The starting design is a 68-residue minibinder that lays two helices against an ECF-subfamily RNA polymerase sigma-70 factor from Marinilabiliales. Every structure and binding effect described here is a computed prediction, not a measurement.

Target: MDLKRTIKLCLKRDEQAFKKLYNHYISAFWGITRRYTASPEETDDIVQEAFIKIFNNLNQLRDIEHFEAWAKRIIINTALHAISNKNNSNIDINDYKPELPEEDEPRSLTAMDNMGISELIGLMDHLPAGYKTILNLYAVEEFSHKEIGKMLNIKEATSRSQYFKAKKAFQKILVEHNLKSHEQYAV

Starting design: SAKEEYEKQKIELDQKLEYARSQLEFAKKELPKVVSKKLSEKLVKRFEKEYEEYAKEKVEAFKAFAKQ

Predicted complex (target, then binder):
């Protein structure tokens, strides 16, 4: 697909160009959206809302070469707004107190050694939504803590501390899934 | 029609593949921070293999459609 040509035709409201753009990006944008949702069904709804926003605001795109980064920001903001409305609150990460790992005897590696992508997804979905969100924003989307602070309406320092807490919560869930050694926690 | 059914299946497989890729990227960046290097490398290698199986599933869906 010729992205520049397709976007120029979308700006002229060409319906075939909109369909071509949608079909080209729907799967990738769905994957981005799913990082921030609890279910595939929620993801479907949010990604459709995001596409409507992308198409309605396409004339604000100053440089067609930046379409993907620009669209990604709209997708993530749409997902973050949906999460905030559902919880009736900001994505403010509460004082999650991870249960400290006790000094456990070595356990079978079966759960951890056999963990696949689906198990990782399940573990991530058991995190508080705010922790899952900040882990994805920083680790996967590679936003700086300053940028995350703006996106979540929190201070940069708060983003740093909440990311640290989110990592510890993730580590705790991995330990509860019978990790072999607790001394392997990141220090 | 068969074409419409394949196109729906392809979209679903593409979404599954893209999400699996995103989880692999998360694992590469975050697992080393929370588990040992040895364990993280083992898990990432397993996730890479599983991702390749999702990609293979997509190829098999196309072969089944082409066979009709």
């Amino acid at each position: 697909m010729d992205l520049k040509r397709t976007i120029k035709l979308c700006l002229k409201r060409d319906e075939q160009a909109f369909k071509k753009l949608y079909n080209h990006y729907i799967s990738a944008f769905w994957g981005i959206t799913r990082r921030y949702t609890a279910s595939p069904e929620e993801t479907d709804d949010i990604v459709q809302e995001a596409f409507i926003k992308i198409f309605n605001n396409l004339n604000q795109l100053r440089d067609i070469e930046h379409f993907e980064a620009w669209a990604k920001r709209i997708i993530i903001n749409t997902a973050l707004h949906a999460i905030s409305n559902k919880n009736n609150s900001n994505i403010d990460i509460n004082d999650y107190k991870p249960e400290l790992p006790e000094e456990d005897e070595p356990r079978s590696l079966t759960a951890m050694d056999n963990m696949g992508i689906s198990e990782l997804i399940g573990l991530m979905d058991h995190l508080p939504a705010g922790y899952k969100t900040i882990l994805n924003l920083y680790a996967v989307e590679e936003f700086s803590h300053k940028e995350i602070g703006k996106m979540l309406n929190i201070k940069e320092a708060t983003s740093r501390s909440q990311y640290f807490k989110a990592k510890k919560a993730f580590q705790k869930i991995l330990v509860e899934h019978n990790l072999k050694s607790h001394e392997q926690y990141a220090v | 029609s068969a074409k419409e059914e394949y196109e729906k299946q392809k979209i679903e497989l593409d979404q599954k593949l893209e999400y699996a890729r995103s989880q692999l990227e998360f694992a590469k960046k975050e697992l080393p921070k929370v588990v040992s290097k040895k364990l993280s490398e083992k898990l990432v290698k397993r996730f890479e293999k599983e991702y390749e199986e999702y990609a293979k599933e997509k190829v098999e869906a196309f072969k089944a459609f082409a066979k009709q």

The binder's first helix supplies most of the interface. Its Phe26 sits in a hydrophobic patch formed by target Met124, Leu135, Ala139, Val140 and Phe170. The second helix follows a target loop, with binder Lys42 and Arg46 making polar contacts and Phe47 resting where that loop enters a helix.

The first design makes the change V34I. Binder Val34, late in the first helix, touches target Phe170 and Gln171 and hydrogen bonds to Gln171 through its backbone. The variant is a poorer predicted binder, so the starting design remains the current lead. The complex cannot be modelled reliably, leaving the cost of one extra carbon unexplained.

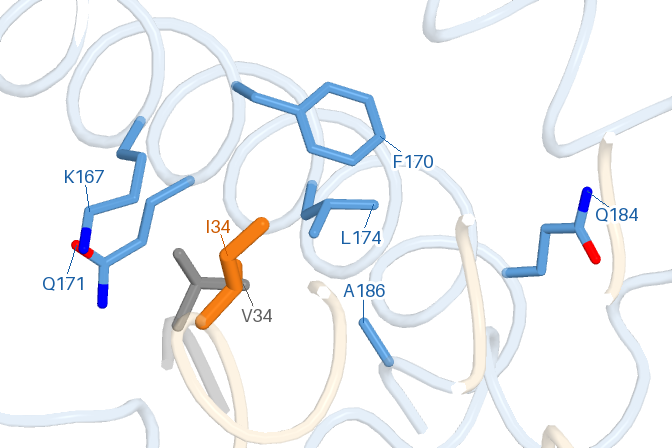
V34I near target Phe170 and Gln171, with the old side chain gray, the new one orange and target residues blue. These views use one predicted model apiece and draw its polar contacts as dashes; the text follows the consensus of the predictions, so the two can differ.

S22L replaces a serine in the first helix that hydrogen bonds to target Arg35. This change is predicted to boost binding and joins the current lead. Leu22 touches target Gly31 and Ile32 as well as Arg35, while binder Gln23 picks up a hydrogen bond to Arg35. The larger side chain probably covers surface that serine cannot reach, with its neighbour taking over the polar role.

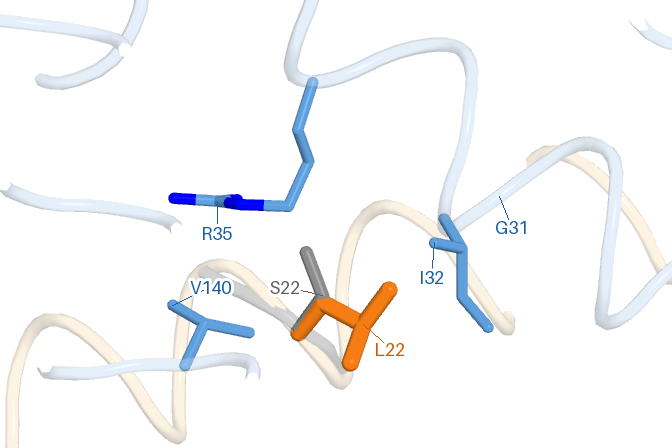
S22L beside target Gly31, Ile32 and Arg35.

V34I is next tried alongside Leu22, where the valine touches target Lys167 in addition to Phe170 and Gln171. It is again predicted to be harmful and is dropped. No dependable structure emerges to show why.

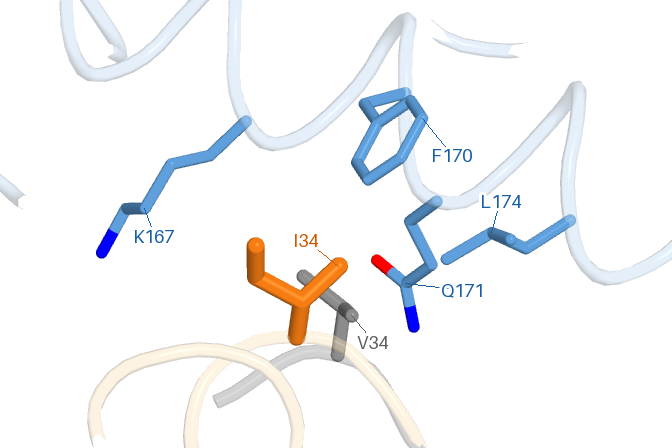
V34I with target Lys167, Phe170, Gln171 and Leu174.

K29M alters a first-helix lysine that forms a salt bridge with target Glu142 and a hydrogen bond to the backbone of Ala139. The change is predicted to destabilize the complex severely, and Lys29 stays. The variant's placement is uncertain, but methionine has similar reach without the charged amine, so losing those polar links is a plausible cause.

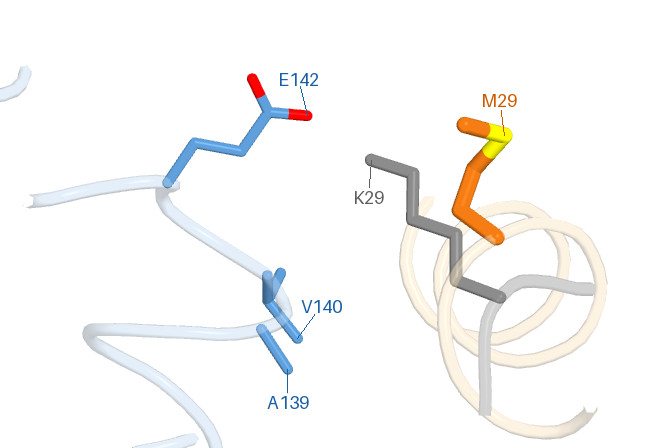
K29M next to target Ala139, Val140 and Glu142.

With F26V, valine replaces the ring lying among target Met124, Leu135, Ala139, Val140 and Phe170. The result is a far poorer predicted binder, which is set aside. There is no trustworthy model of its contacts, though a short, branched side chain would probably leave much of this patch uncovered.

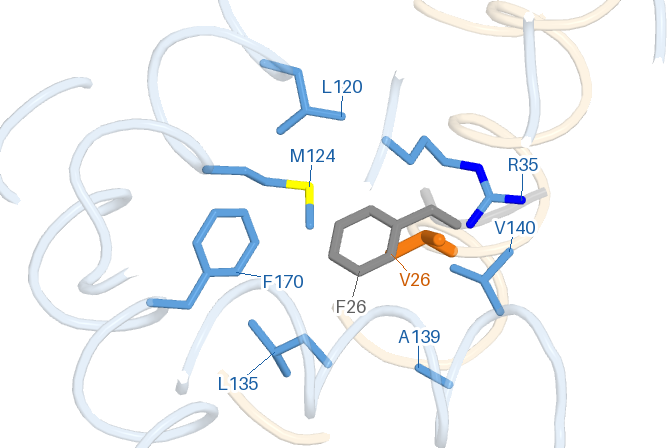
F26V among target Met124, Leu135, Val140 and Phe170.

F26N puts asparagine in place of the same ring in that hydrophobic patch. This is predicted to diminish binding sharply, so Phe26 remains. The binder again cannot be placed with confidence. Since small nonpolar and small polar replacements both fare badly, the position likely needs bulk, perhaps specifically a ring.

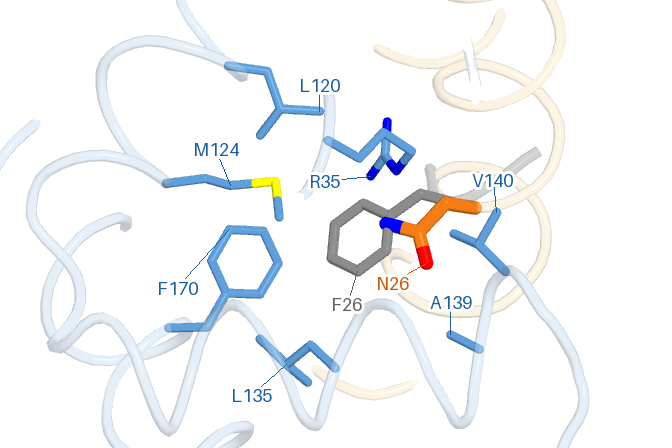
F26N laid onto the earlier design's pose, near target Met124, Leu135, Val140 and Phe170.

Earlier in the first helix, E18I changes a glutamate that rests against target Ser27 and Ala28. It is predicted to be strongly deleterious and is discarded. No reliable arrangement is found, and the glutamate's modest contacts do not explain so large an effect.

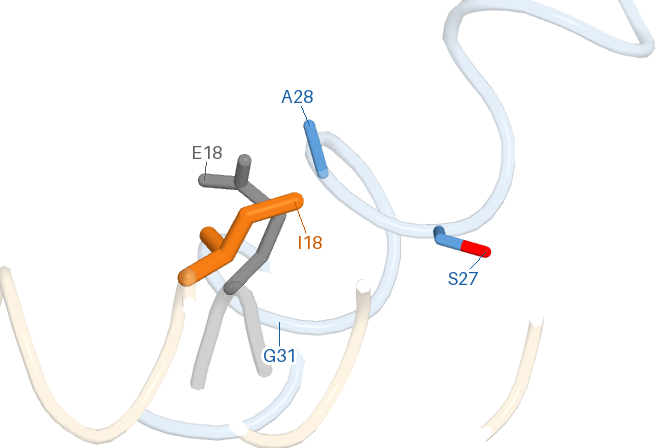
E18I alongside target Ser27, Ala28 and Gly31.

On the second helix, K42I replaces the lysine that forms a salt bridge with target Asp113. This design is a much poorer predicted binder, and the current lead keeps Lys42. Its geometry is unresolved, but isoleucine cannot pair with a carboxylate, which may deprive the binder of a hold on the target loop.

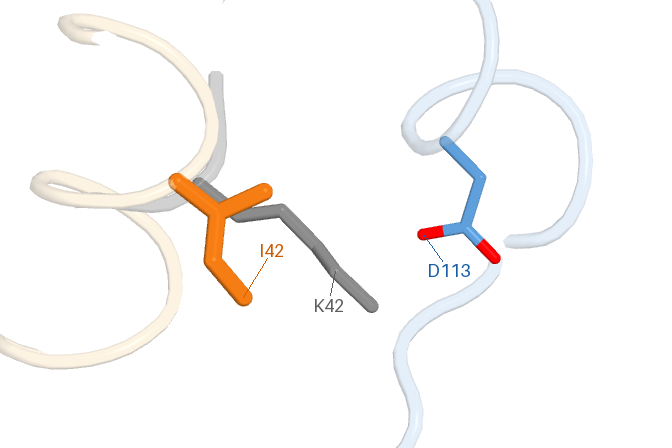
K42I opposite target Asp113.

E30L changes a first-helix glutamate that touches target Ala139 and hydrogen bonds to Tyr163. It is predicted to stabilize the complex greatly, making S22L+E30L the current lead. Leu30 meets target Leu120, Leu135, Val140 and Phe170, a greasy surface that probably suits leucine far better than a charge.

The whole binder also shifts. Its Ile11 and Asp14 reach target Asn23 and His24 respectively, while its Gln15 leaves target Ser27 and Trp30. Other binder residues therefore have new neighbours too.

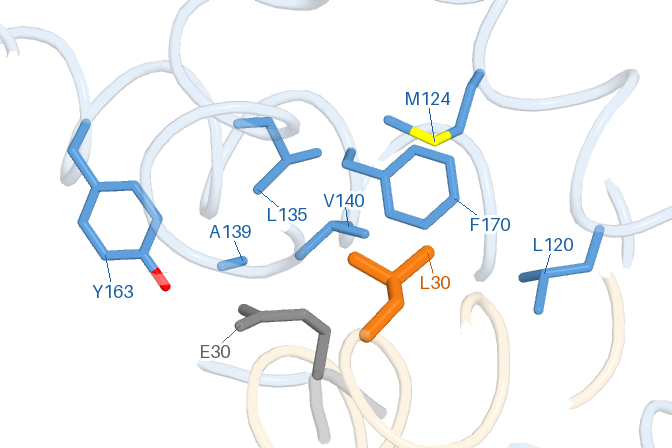
E30L with target Leu120, Leu135, Val140, Tyr163 and Phe170.

R46K swaps one positive residue for another on the second helix, where Arg46 lies against target Asn114 and hydrogen bonds to the backbones of Asp113 and Met115. The swap is predicted to be neutral and is not adopted. Lysine keeps the bond to Met115 and touches Asp113, suggesting that another long, positive hydrogen bond donor can serve this loop.

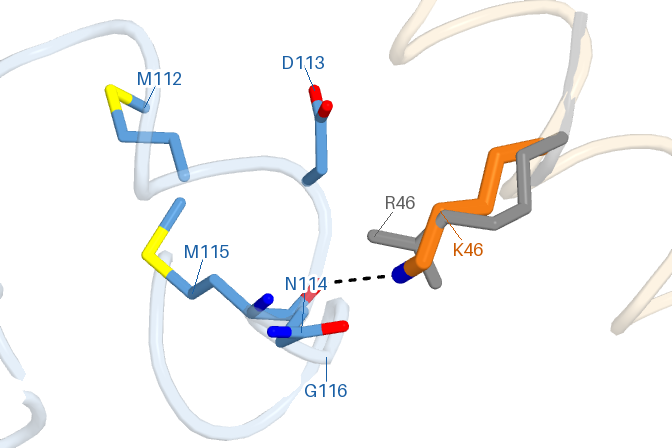
R46K along the target loop from Met112 to Gly116.

Q15Y+L43F alters both helices. Binder Gln15 hydrogen bonds to the backbone of target Asn23, and binder Leu43 touches target Met112. Together the changes are predicted to be very harmful, and neither is kept. Tyr15 moves to target Ser27, Phe43 contacts target Met112 and Met115, and binder Ile11 and Asp14 lose their hold on Asn23 and His24. Disruption there may matter, but the two changes cannot be judged separately.

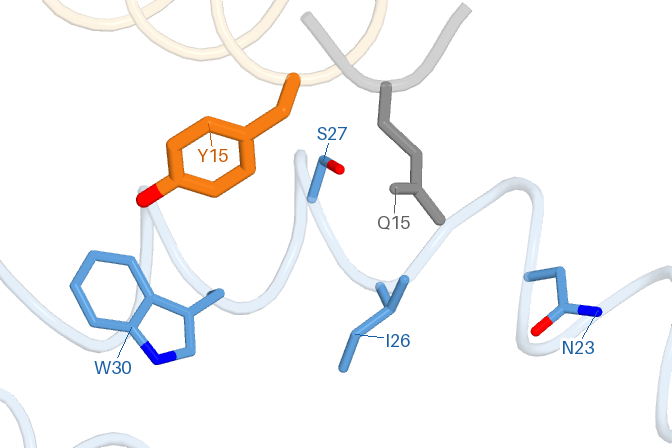
Q15Y near target Asn23, Ser27 and Trp30.

F26Y adds a hydroxyl to the ring that now touches target Arg35, Leu120, Ile121, Met124 and Val140. It is predicted to be harmless but no improvement, so the current lead stands. Tyr26 gains a hydrogen bond to target Asn136 while losing Leu120 and Met124. The polar gain may roughly cancel the hydrophobic loss.

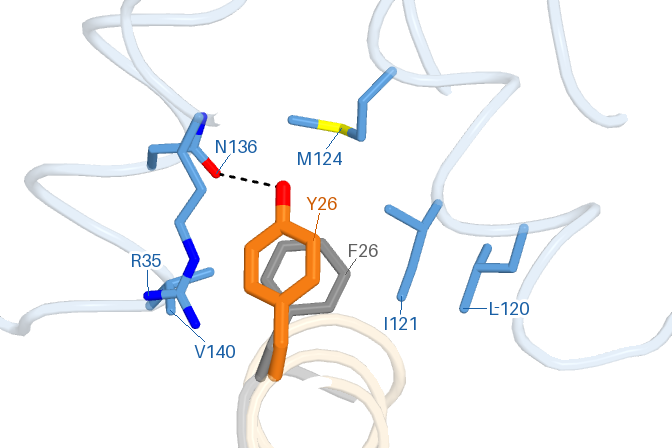
F26Y among target Arg35, Ile121, Asn136 and Val140.

F26W+S36T enlarges the ring in that same site and changes a binder loop serine whose backbone hydrogen bonds to target Glu105. The pair is predicted to be beneficial, and both changes enter the current lead. Trp26 retains the phenylalanine's partners and adds a hydrogen bond to target Asn136, while Thr36 makes no lasting contact. Tryptophan can offer both a broad nonpolar face and an NH donor, although this design alone cannot assign the credit.

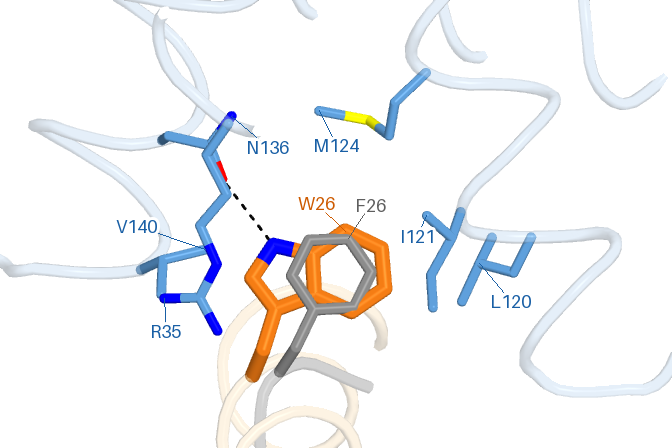
F26W with target Leu120, Met124, Asn136 and Val140.

In L24R+R46H, binder Leu24 starts out only grazing target Ile117, whereas Arg46 hydrogen bonds to the target backbone at Asp113, Asn114 and Met115. The combination is predicted to diminish binding greatly and is rejected. Arg24 remains peripheral, and His46 merely brushes the loop. Shorter and mostly uncharged, histidine probably cannot do what arginine and lysine do here, though Arg24 may contribute to the loss.

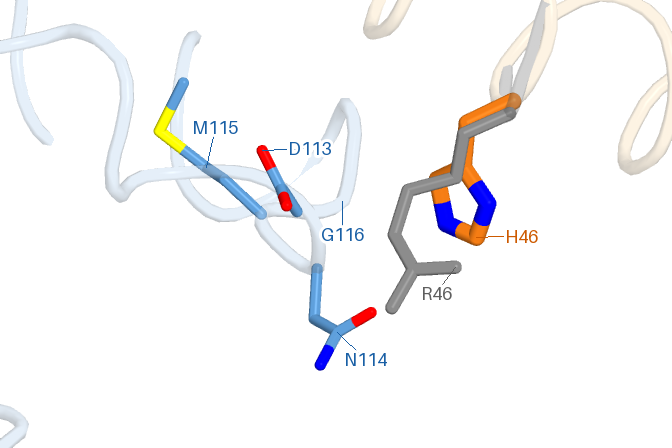
R46H beside target Asp113, Asn114, Met115 and Gly116.

I11E+T36I changes two outlying binder residues: Ile11 now only skims target Asn23, and Thr36 has no consistent partner. This is a poorer predicted binder, leaving the current lead in place. Glu11 touches Asn23 and hydrogen bonds to the backbone of target His24, but binder Asp14 and Glu18 lose their contacts with His24. These mixed effects do not clearly explain the result or single out either change.

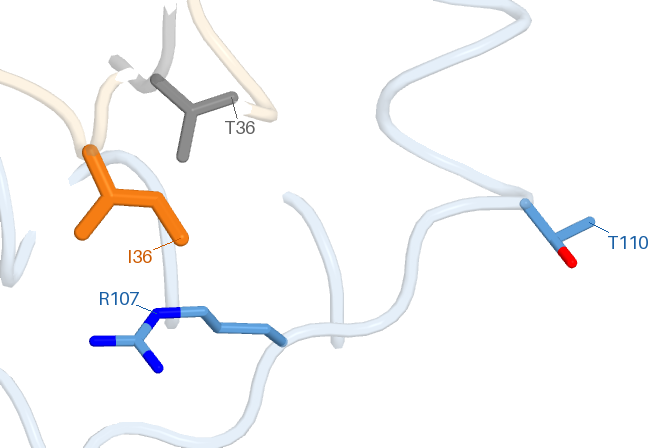
T36I near target Arg107 and Thr110.

W26F restores phenylalanine while keeping Thr36, replacing the tryptophan that spans the hydrophobic patch and bonds to target Asn136. The reversal is predicted to destabilize the complex, so Trp26 stays. Phe26 touches the same surface but lacks the Asn136 bond. This isolates a benefit from tryptophan, probably because it makes that bond while holding the Leu120 and Met124 contacts that tyrosine gives up.

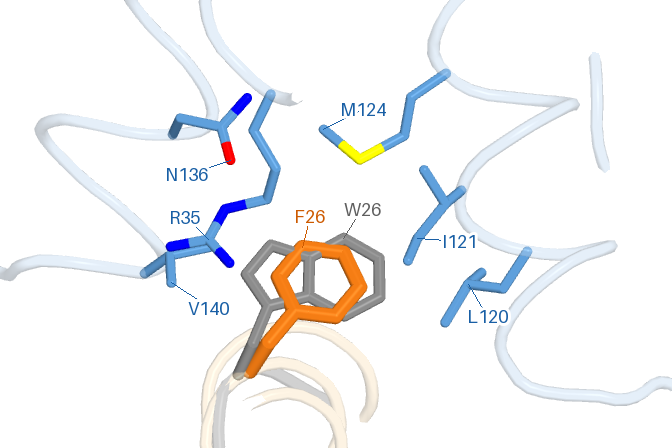
W26F among target Leu120, Met124, Asn136 and Val140.

L22H+V34I makes two changes in the first helix. Leu22 now lies against target Ala28, Phe29 and Ile32, while Val34 touches target Phe170 and bonds through its backbone to Gln171. The pair is predicted to be neutral and is not carried forward. His22 keeps Ala28 and hydrogen bonds to target Glu68, and Ile34 preserves the valine's contacts. Isoleucine may be easier to accommodate in the shifted binder, or histidine may offset its cost.

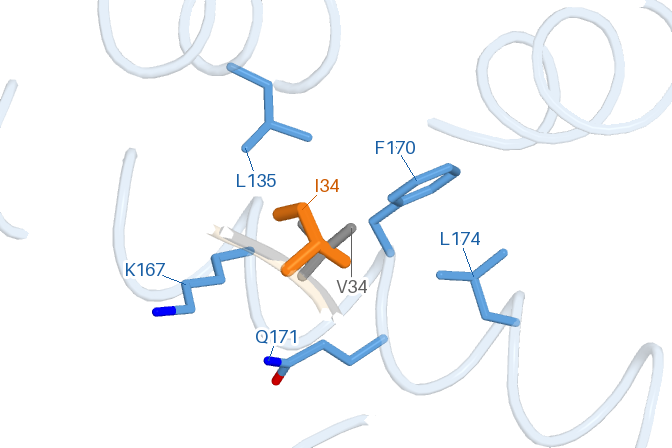
V34I beside target Leu135, Phe170 and Gln171.

Q23T+F47L shortens a side chain on each helix. Gln23 hydrogen bonds to target Arg35 and touches Ile121, while Phe47 covers target Gly116, Ile117 and Leu120. The design is a far poorer predicted binder and is dropped. Thr23 touches Ile117 and Ile121 but lacks the Arg35 bond, Leu47 no longer reaches Leu120, and binder Arg46 loses its bond to target Met115. Reduced reach at either position, or both, could be responsible.

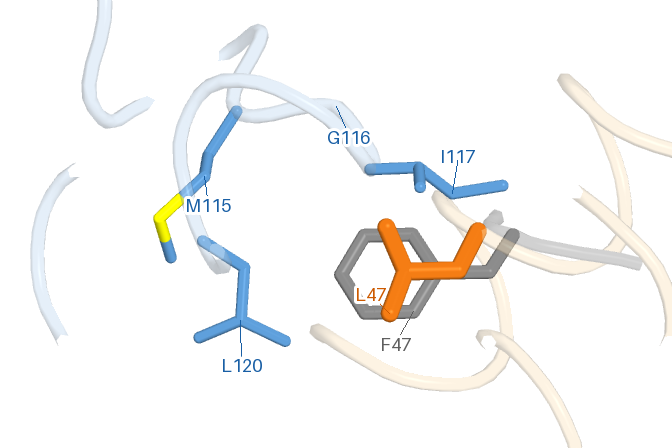
F47L against target Met115, Gly116, Ile117 and Leu120.

The best design overall is S22L+F26W+E30L+S36T, a far better predicted binder than the starting design, with a confidently modelled interface.

Final design: SAKEEYEKQKIELDQKLEYARLQLEWAKKLLPKVVTKKLSEKLVKRFEKEYEEYAKEKVEAFKAFAKQ

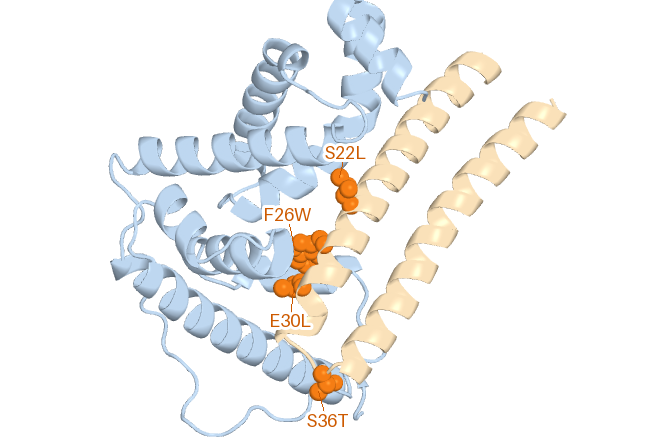
The final complex, with the target pale blue, the binder pale orange and side chains that differ from the start as orange spheres.

For this target, the predictions favor a hydrophobic centre on the binder's first helix. Position 30 does much better with leucine than glutamate, against target Leu135 and Val140. Position 26 calls for a large aromatic, preferably tryptophan, which also bonds to target Asn136. Position 22 prefers leucine to serine, and valine is the safer choice at 34.

Around that centre, they favor keeping binder Glu18 and Lys29, Lys42 opposite target Asp113, and arginine or lysine at 46 to reach the target loop's backbone. Binder Gln15, Gln23, Leu43 and Phe47 also look worth preserving, though that evidence comes from paired changes. They argue against shrinking the ring at 26, replacing the salt-bridging lysines with hydrophobic residues, and shortening the side chains that reach the target loop.